# Nanobody design review: an Enterococcus PTS sugar transporter

The nanobody covers a patch of an Enterococcus PTS sugar transporter where a glycine-rich loop runs into a helix bearing a phenylalanine. Beside the loop lies a strand, and beyond it a second helix with aromatic side chains.

Target sequence: MCSILLVCAGGFSTSMLLQKMQKAADEQGVRVQIEACGTGDVSYFKHYNILLLAPQTAHLEEALKEQYHMPILLIDGLDYGSLAGAAVLKKALEKYSE

Starting nanobody: QVQLQESGGGLVQAGDSLRLSCTTSGSTFSTLSMGWFRQAPGEEREFGASIDSGGDTAYADSVKGRFTISRDNAKNTVYLQMNSLKAEDTAVYYCAALEVRRRGGYRFKTYWGQGTQVTVSS

Structure prediction before any mutation:
Amino acid sequence: MCSILLVCAGGFSTSMLLQKMQKAADEQGVRVQIEACGTGDVSYFKHYNILLLAPQTAHLEEALKEQYHMPILLIDGLDYGSLAGAAVLKKALEKYSE
Amino acid sequence: QVQLQESGGGLVQAGDSLRLSCTTSGSTFSTLSMGWFRQAPGEEREFGASIDSGGDTAYADSVKGRFTISRDNAKNTVYLQMNSLKAEDTAVYYCAALEVRRRGGYRFKTYWGQGTQVTVSS
Repeated sequence: MCSILLVCAGGFSTSMLLQKMQKAADEQGVRVQIEACGTGDVSYFKHYNILLLAPQTAHLEEALKEQYHMPILLIDGLDYGSLAGAAVLKKALEKYSE
Repeated sequence: QVQLQESGGGLVQAGDSLRLSCTTSGSTFSTLSMGWFRQAPGEEREFGASIDSGGDTAYADSVKGRFTISRDNAKNTVYLQMNSLKAEDTAVYYCAALEVRRRGGYRFKTYWGQGTQVTVSS
């Protein structure tokens, strides 16, 4: 099971992207745990396998890499804007398996 | 619990404009993100537009430049101004409210209205 944490500002786009990512995982028979949080709340979540950054939080990438030493993927602006849940999930799983 | 009531739907001709309204009750409106979704027969409900508590807006590509979402916190109301309507805009339009709780992470709860029919004839 891959545990994914998305760092974002929150809102309908995030809620829909999460739903579409979960739908894609279900259709593929892949077990994932997907949650979202604000930039100040990352430390609340322990033992996540990969951190995803929404485009509006891209400026935090280096600081989060230094603090958490875990795989981090910046979500492509095109994927985020089009709510491409399957594409985002695929890239997350590929990053985790590296 | 948040309750939503849409109004303003109807039958119009292509090229016409129409304004939808949605009034909320049961929660503090100013803290909600509000949105409009639509569903044509046999299709999934799709995102149209949203406006967060700070007034920032987002639109689906299919409606950008033609639709404008706005909110009036004093009236607990969100609006969708639809201009240059096309037959493809025919759908049931649903008002949605997104409640976001921060308990470490975000917890999302979406509330839906009953929907209002918009029909655009040529």

Numbering is sequential along each chain rather than by an antibody scheme. At the start, the nanobody's framework and CDRs surround target F12 on the first helix, while CDR3 extends across the target's C8–G11 loop and E35–C37 strand. Every structure and every shift in binding described here comes from computation, not experiment. Each step swaps one or two nanobody residues in the running best and is judged against it.

## Around target F12 and along the strand

Step 1 makes the swap S33L in CDR1, where serine rests against target F12. Predicted affinity is lower, and the starting design stays. The variant has no reliable modelled pose, but a branched, nonpolar side chain may be a poor match for this spot near the target backbone.

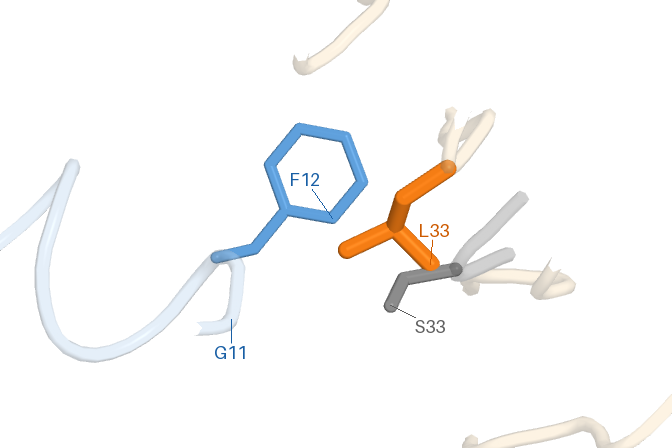
S33L beside target G11 and F12, with the old side chain in gray, the new one in orange and target residues in blue. Each close-up shows one of several predicted models, with close polar atoms joined by dashes; the description keeps to bonds found in a majority of the models.

Step 2 tries G105N in CDR3, at a glycine that only grazes target A36, C37 and F45. The swap is predicted to be very damaging and is dropped. No dependable binding mode emerges; the space against the strand may be too tight for asparagine's amide.

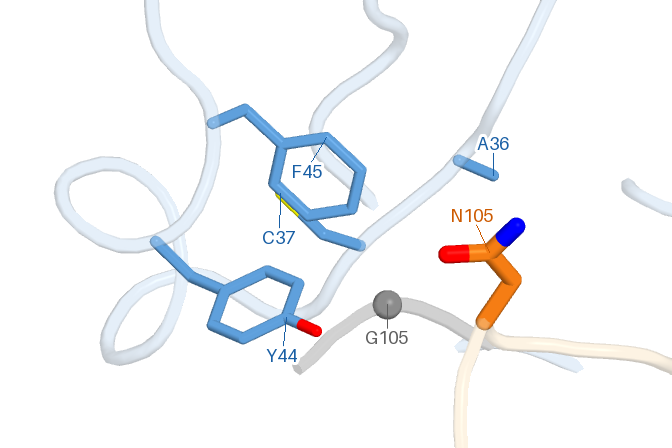
G105N laid onto the earlier pose, near target A36, C37, Y44 and F45.

Step 3 pairs M34I in CDR1 with R103L in CDR3. The methionine brushes target F12, and the arginine has no lasting contact. Predicted affinity is far lower, the pose is uncertain, and neither swap is kept. The contacts do not explain this loss.

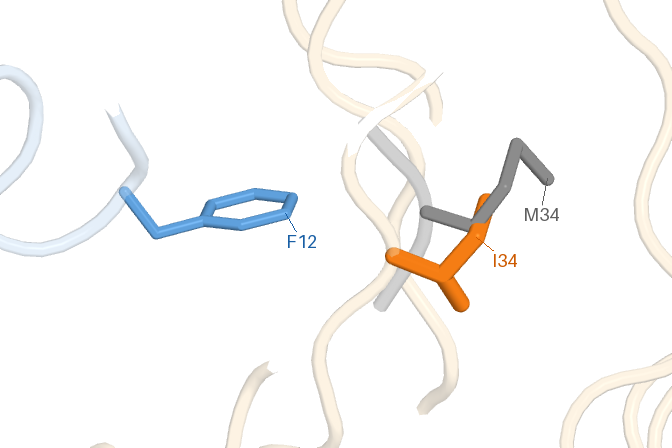
M34I near target F12.

Step 4 combines S50W in CDR2 with Y106N in CDR3. The serine touches target F12. The tyrosine lies across target C8–G10 and A36–G38, hydrogen bonding to the backbone of C8 and A9 while its own backbone pairs with A36. Together the swaps are predicted to be severely damaging and are discarded. The complex cannot be modelled with confidence, perhaps because tryptophan crowds F12, the tyrosine ring is gone, or both.

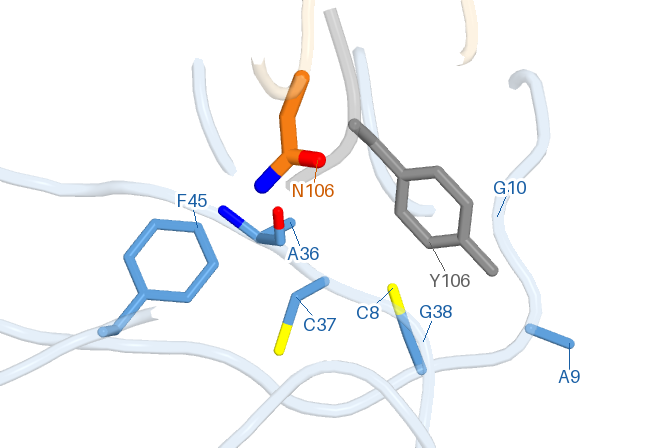
Y106N laid onto the earlier pose, among target C8–G10 and A36–G38.

## CDR3 between the target's helices

Step 5 introduces R102T and F108M. The arginine forms a salt bridge with target D41, and the phenylalanine sits against T14, S15 and L18 of the target's first helix. Predicted affinity is much lower, so the start remains the running best. With no trustworthy pose, the loss of the charge cannot be separated from that of the ring.

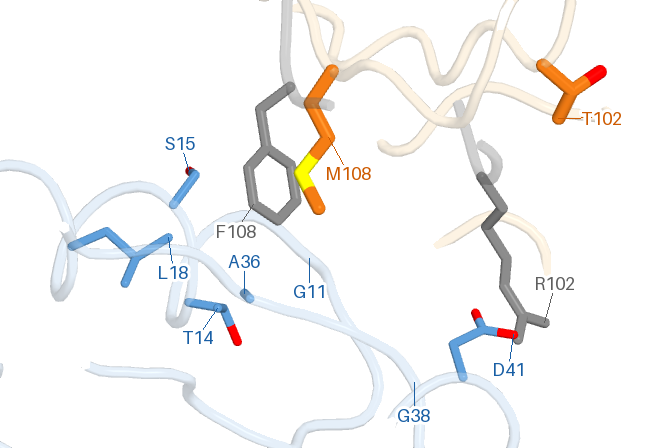
R102T and F108M laid onto the earlier pose, with target T14, S15, L18 and D41.

Step 6 makes G104R and R107K. The glycine skims target C37, D41, Y44 and F45, and the arginine forms a salt bridge with target E35. The pair is predicted to be advantageous and enters the running best. R104 now leans on target Y44, while K107 preserves the bridge. A long side chain covering an aromatic ring is a plausible source of the gain, though neither swap is tested alone.

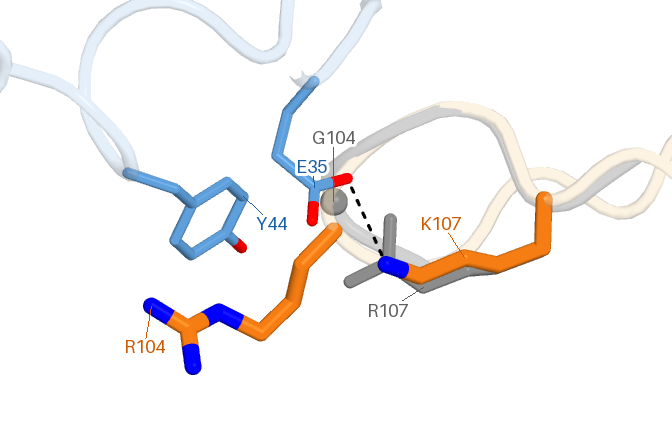
G104R and R107K with target Y44 and E35.

## The glycine-rich loop and its neighbours

Step 7 joins S33Y to L98P in CDR3. The serine contacts target F12, and the leucine lies against target G11, F12 and S15. Predicted affinity is far lower, and both swaps are left behind. No convincing pose results. Tyrosine may be too bulky here, or proline may distort the base of CDR3.

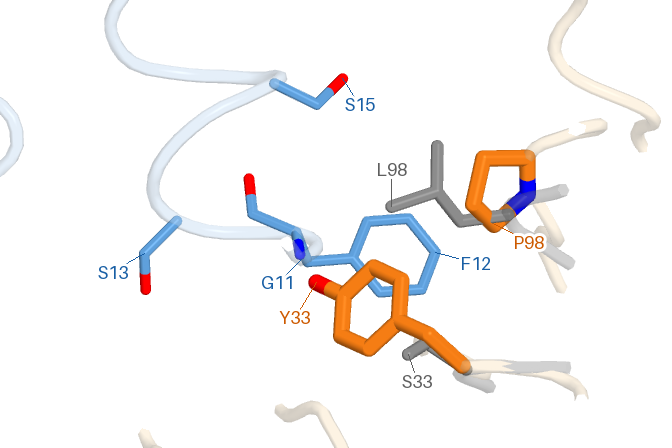
S33Y and L98P laid onto the earlier pose, around target G11, F12 and S15.

Step 8 tests L98M with Y106F, replacing the leucine on target G11, F12 and S15 and the tyrosine bonded to the target loop. The combination is predicted to be very damaging and is not kept. F106 retains the ring packing and the backbone pairing with target A36 but loses the hydrogen bonds to C8 and A9; M98 loses target S15. The missing hydroxyl is a likely cause, although the methionine may share the blame.

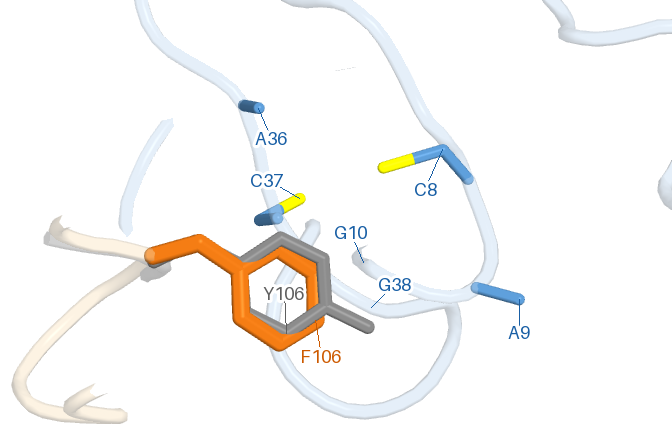
Y106F between target C8–G10 and A36–G38.

Step 9 changes only that tyrosine, which spans the target's loop and strand, with Y106I. Predicted affinity is much lower, so tyrosine stays. Isoleucine keeps the backbone bond to target A36 and touches A36 and C37, but no longer reaches the loop. Backbone pairing alone seems insufficient without a side chain that bridges the two surfaces.

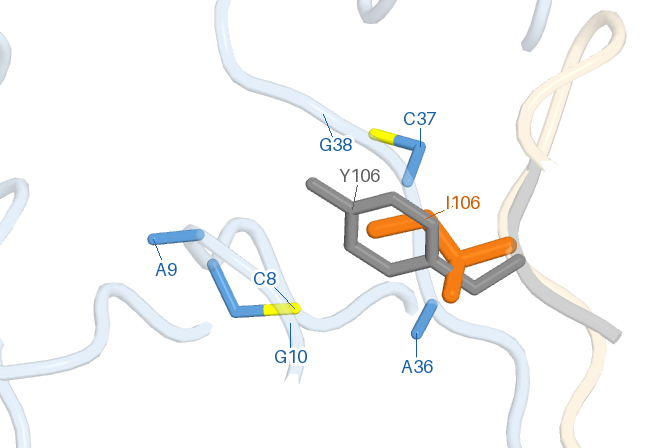
Y106I with target C8–G10 and A36–G38.

Step 10 makes G105A, at the glycine lying loosely against target A36, C37, D41 and F45. Predicted affinity is higher, and the swap is carried forward. Alanine nestles against target E35 and F45, and nanobody R104 now reaches F45 too. A methyl group probably fills a small gap that cannot take asparagine, and it may also steady CDR3.

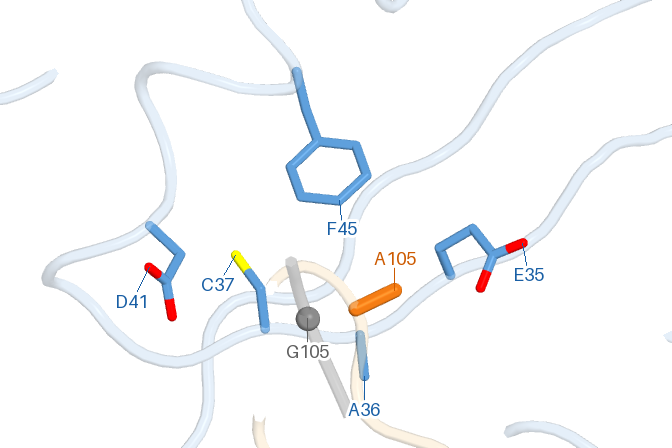
G105A among target E35, A36, C37, D41 and F45.

## Where the loop meets the first helix

Step 11 pairs Y106M with T110Q in CDR3. The tyrosine still spans loop and strand, now bonding to the backbone of target C8 and G38, and the threonine just reaches target F12. The swaps are predicted to be strongly damaging and are dropped. M106 loses the side-chain hydrogen bonds and the contact with target A9 and G38. Q110 bonds to target S15, and nanobody F108 gains target G10 and A36, but these additions apparently cannot make up for the tyrosine.

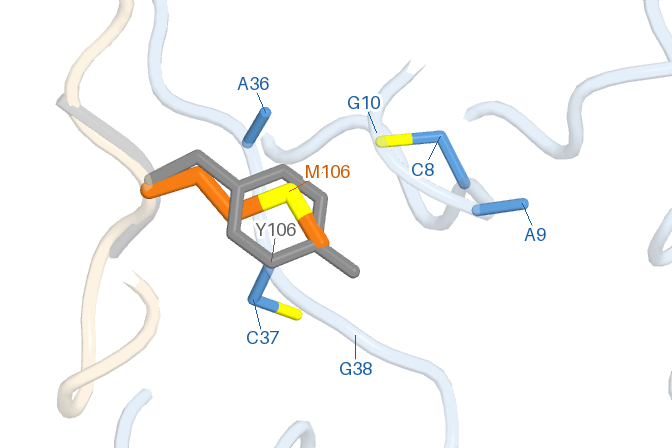
Y106M against target C8–G10 and A36–G38.

Step 12 combines Y106I and F108L, exchanging the ring across the target's loop and strand and the ring on target T14, S15 and L18. Predicted affinity is far lower, and the running best stands. The pose is unresolved. Since Y106I is costly alone, this says little about leucine at position 108.

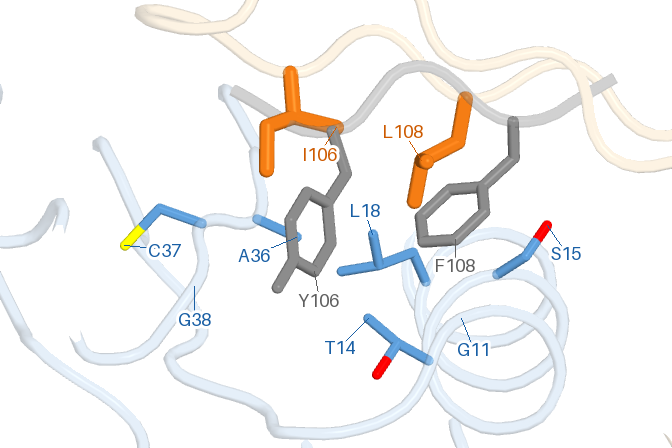
Y106I and F108L with target T14, S15, L18 and A36–G38.

Step 13 makes S33E, at the serine against target F12, and V100I, at a CDR3 valine with no stable contact. The pair is predicted to be advantageous, and both swaps are retained. E33 touches target G11 and F12 and hydrogen bonds to the F12 backbone. I100 meets target G10, and nanobody F108 gains target A36. Backbone amides at the start of a helix often welcome a carboxylate, which could explain why glutamate fares better than leucine, but the credit cannot be divided between the swaps.

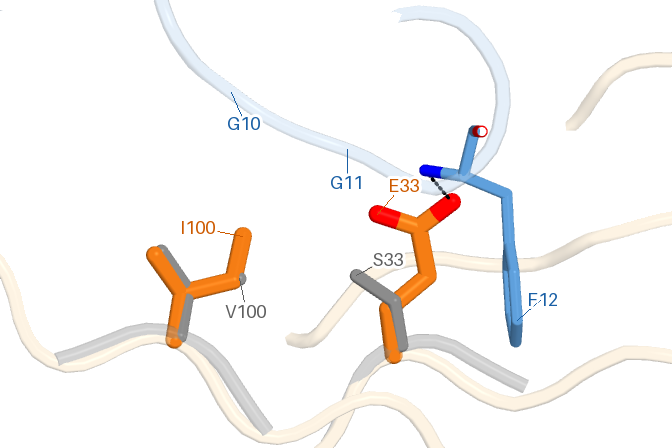
S33E and V100I along target G10, G11 and F12.

Step 14 tries Y106H with F108L. The tyrosine bonds to target C8 and G38, and the phenylalanine covers target T14, S15, L18 and A36. With predicted affinity much lower, neither swap is adopted. No reliable pose is found. Histidine may be too short to reproduce the tyrosine's bonds, and leucine may cover less of the helix.

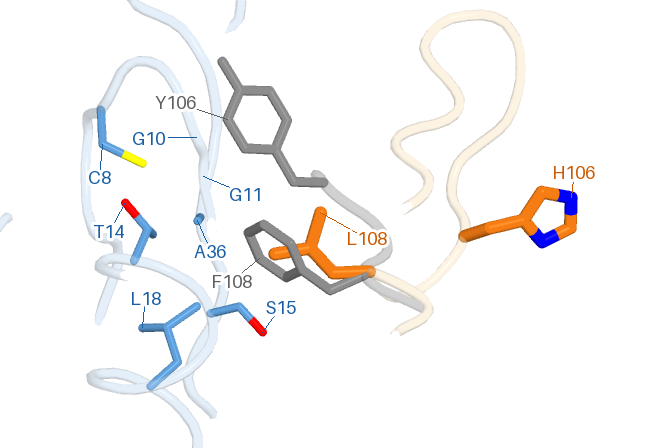
Y106H and F108L laid onto the earlier pose, near target C8, G10, T14, S15, L18 and A36.

## The face of the first helix

Step 15 applies F108M alone to the ring on target T14, S15, L18 and A36. It is predicted to be damaging, and phenylalanine stays. Methionine holds only target S15. Nanobody S50 picks up target F12, but E33 loses target G11 and its backbone hydrogen bond, and framework F47 leaves target M16. The ring therefore seems to help seat the wider interface.

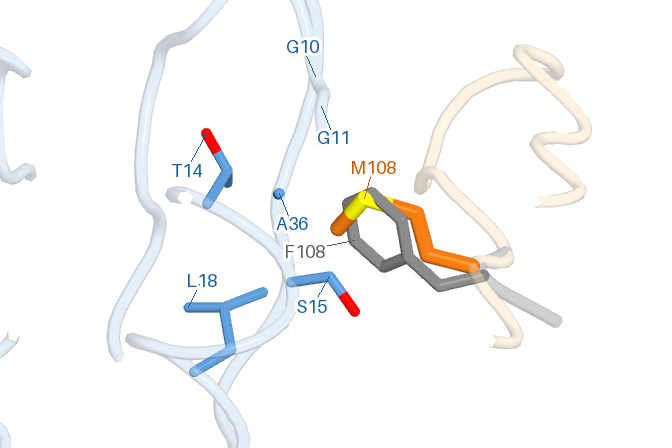
F108M beside target T14, S15, L18 and A36.

Step 16 makes L98S, where leucine presses on target G11 and F12. Predicted affinity is far lower, and the swap is rejected. The model settles on no firm pose; a small polar residue probably leaves a hole beside the target's phenylalanine.

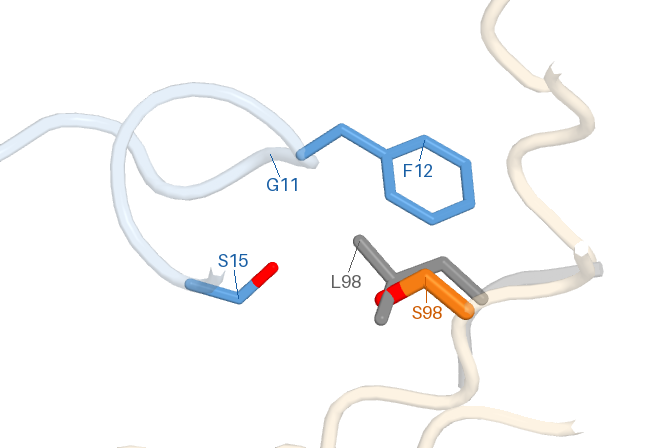
L98S near target G11, F12 and S15.

Step 17 combines L98I with I100F, at residues resting on target G11 and F12 and on target G10, respectively. The pair is predicted to be highly damaging and is set aside. I98 keeps only target F12, and F100 merely grazes the loop. Nanobody E33, F47 and F108 also lose target G11, M16 and A36, respectively. Either change of shape may disturb the close fit over the loop.

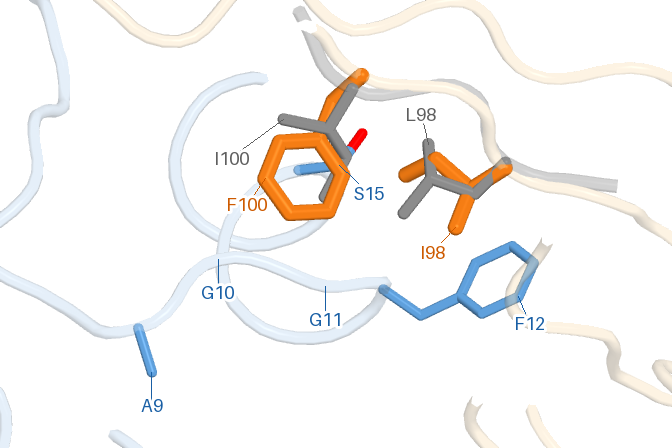
L98I and I100F along target A9–F12 and S15.

Step 18 tests L98Y, again at the leucine on target G11 and F12. Predicted affinity is much lower, so leucine remains. No pose can be trusted, but tyrosine is plausibly too large for the space.

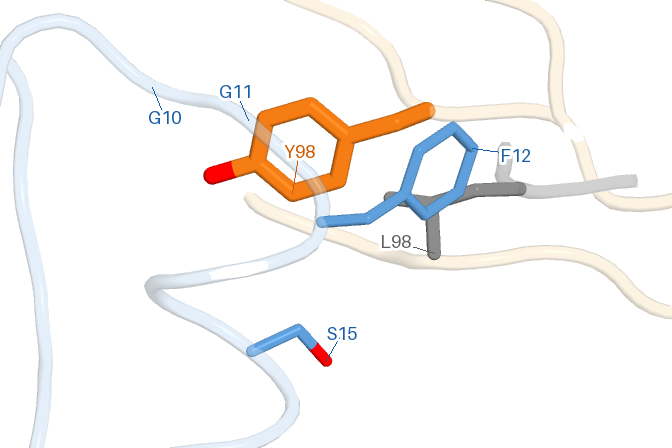
L98Y next to target G10, G11, F12 and S15.

## The whole interface

The overall best is the design from step 13, carrying S33E, V100I, G104R, G105A and R107K. Its interface is confidently modelled, and its predicted affinity is far higher than that of the start.

Final nanobody: QVQLQESGGGLVQAGDSLRLSCTTSGSTFSTLEMGWFRQAPGEEREFGASIDSGGDTAYADSVKGRFTISRDNAKNTVYLQMNSLKAEDTAVYYCAALEIRRRRAYKFKTYWGQGTQVTVSS

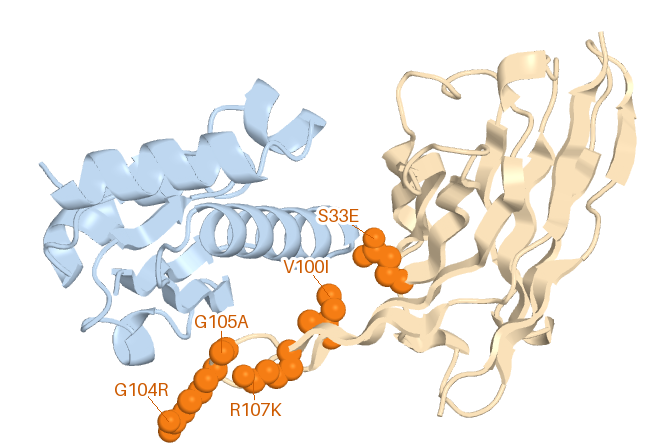
The final complex, with the target in pale blue, the nanobody in pale orange and the side chains that differ from the start as orange spheres.

The predictions favor a core of nanobody Y106, L98 and F108: a tyrosine that spans the target's loop and strand and bonds to target backbone, a leucine fitted against target G11 and F12, and an aromatic ring on the first helix. Every variant that alters one of these has lower predicted affinity. Nanobody F37, F47 and A96 complete the nonpolar cover of target F12 and M16, though they are untested.

Around that core, the predictions favor filling loose spots: alanine at 105 against target F45, glutamate at 33 by the F12 backbone, isoleucine at 100 on target G10, and arginine at 104 over target Y44 and F45. Only the alanine is tested alone. The starting salt bridges are absent from the final modelled contacts, which suggests that close packing and hydrogen bonds to the target backbone matter more. The swaps to avoid are leucine at 33, asparagine at 105, a much smaller or larger side chain at 98, and the loss of either ring at 106 or 108.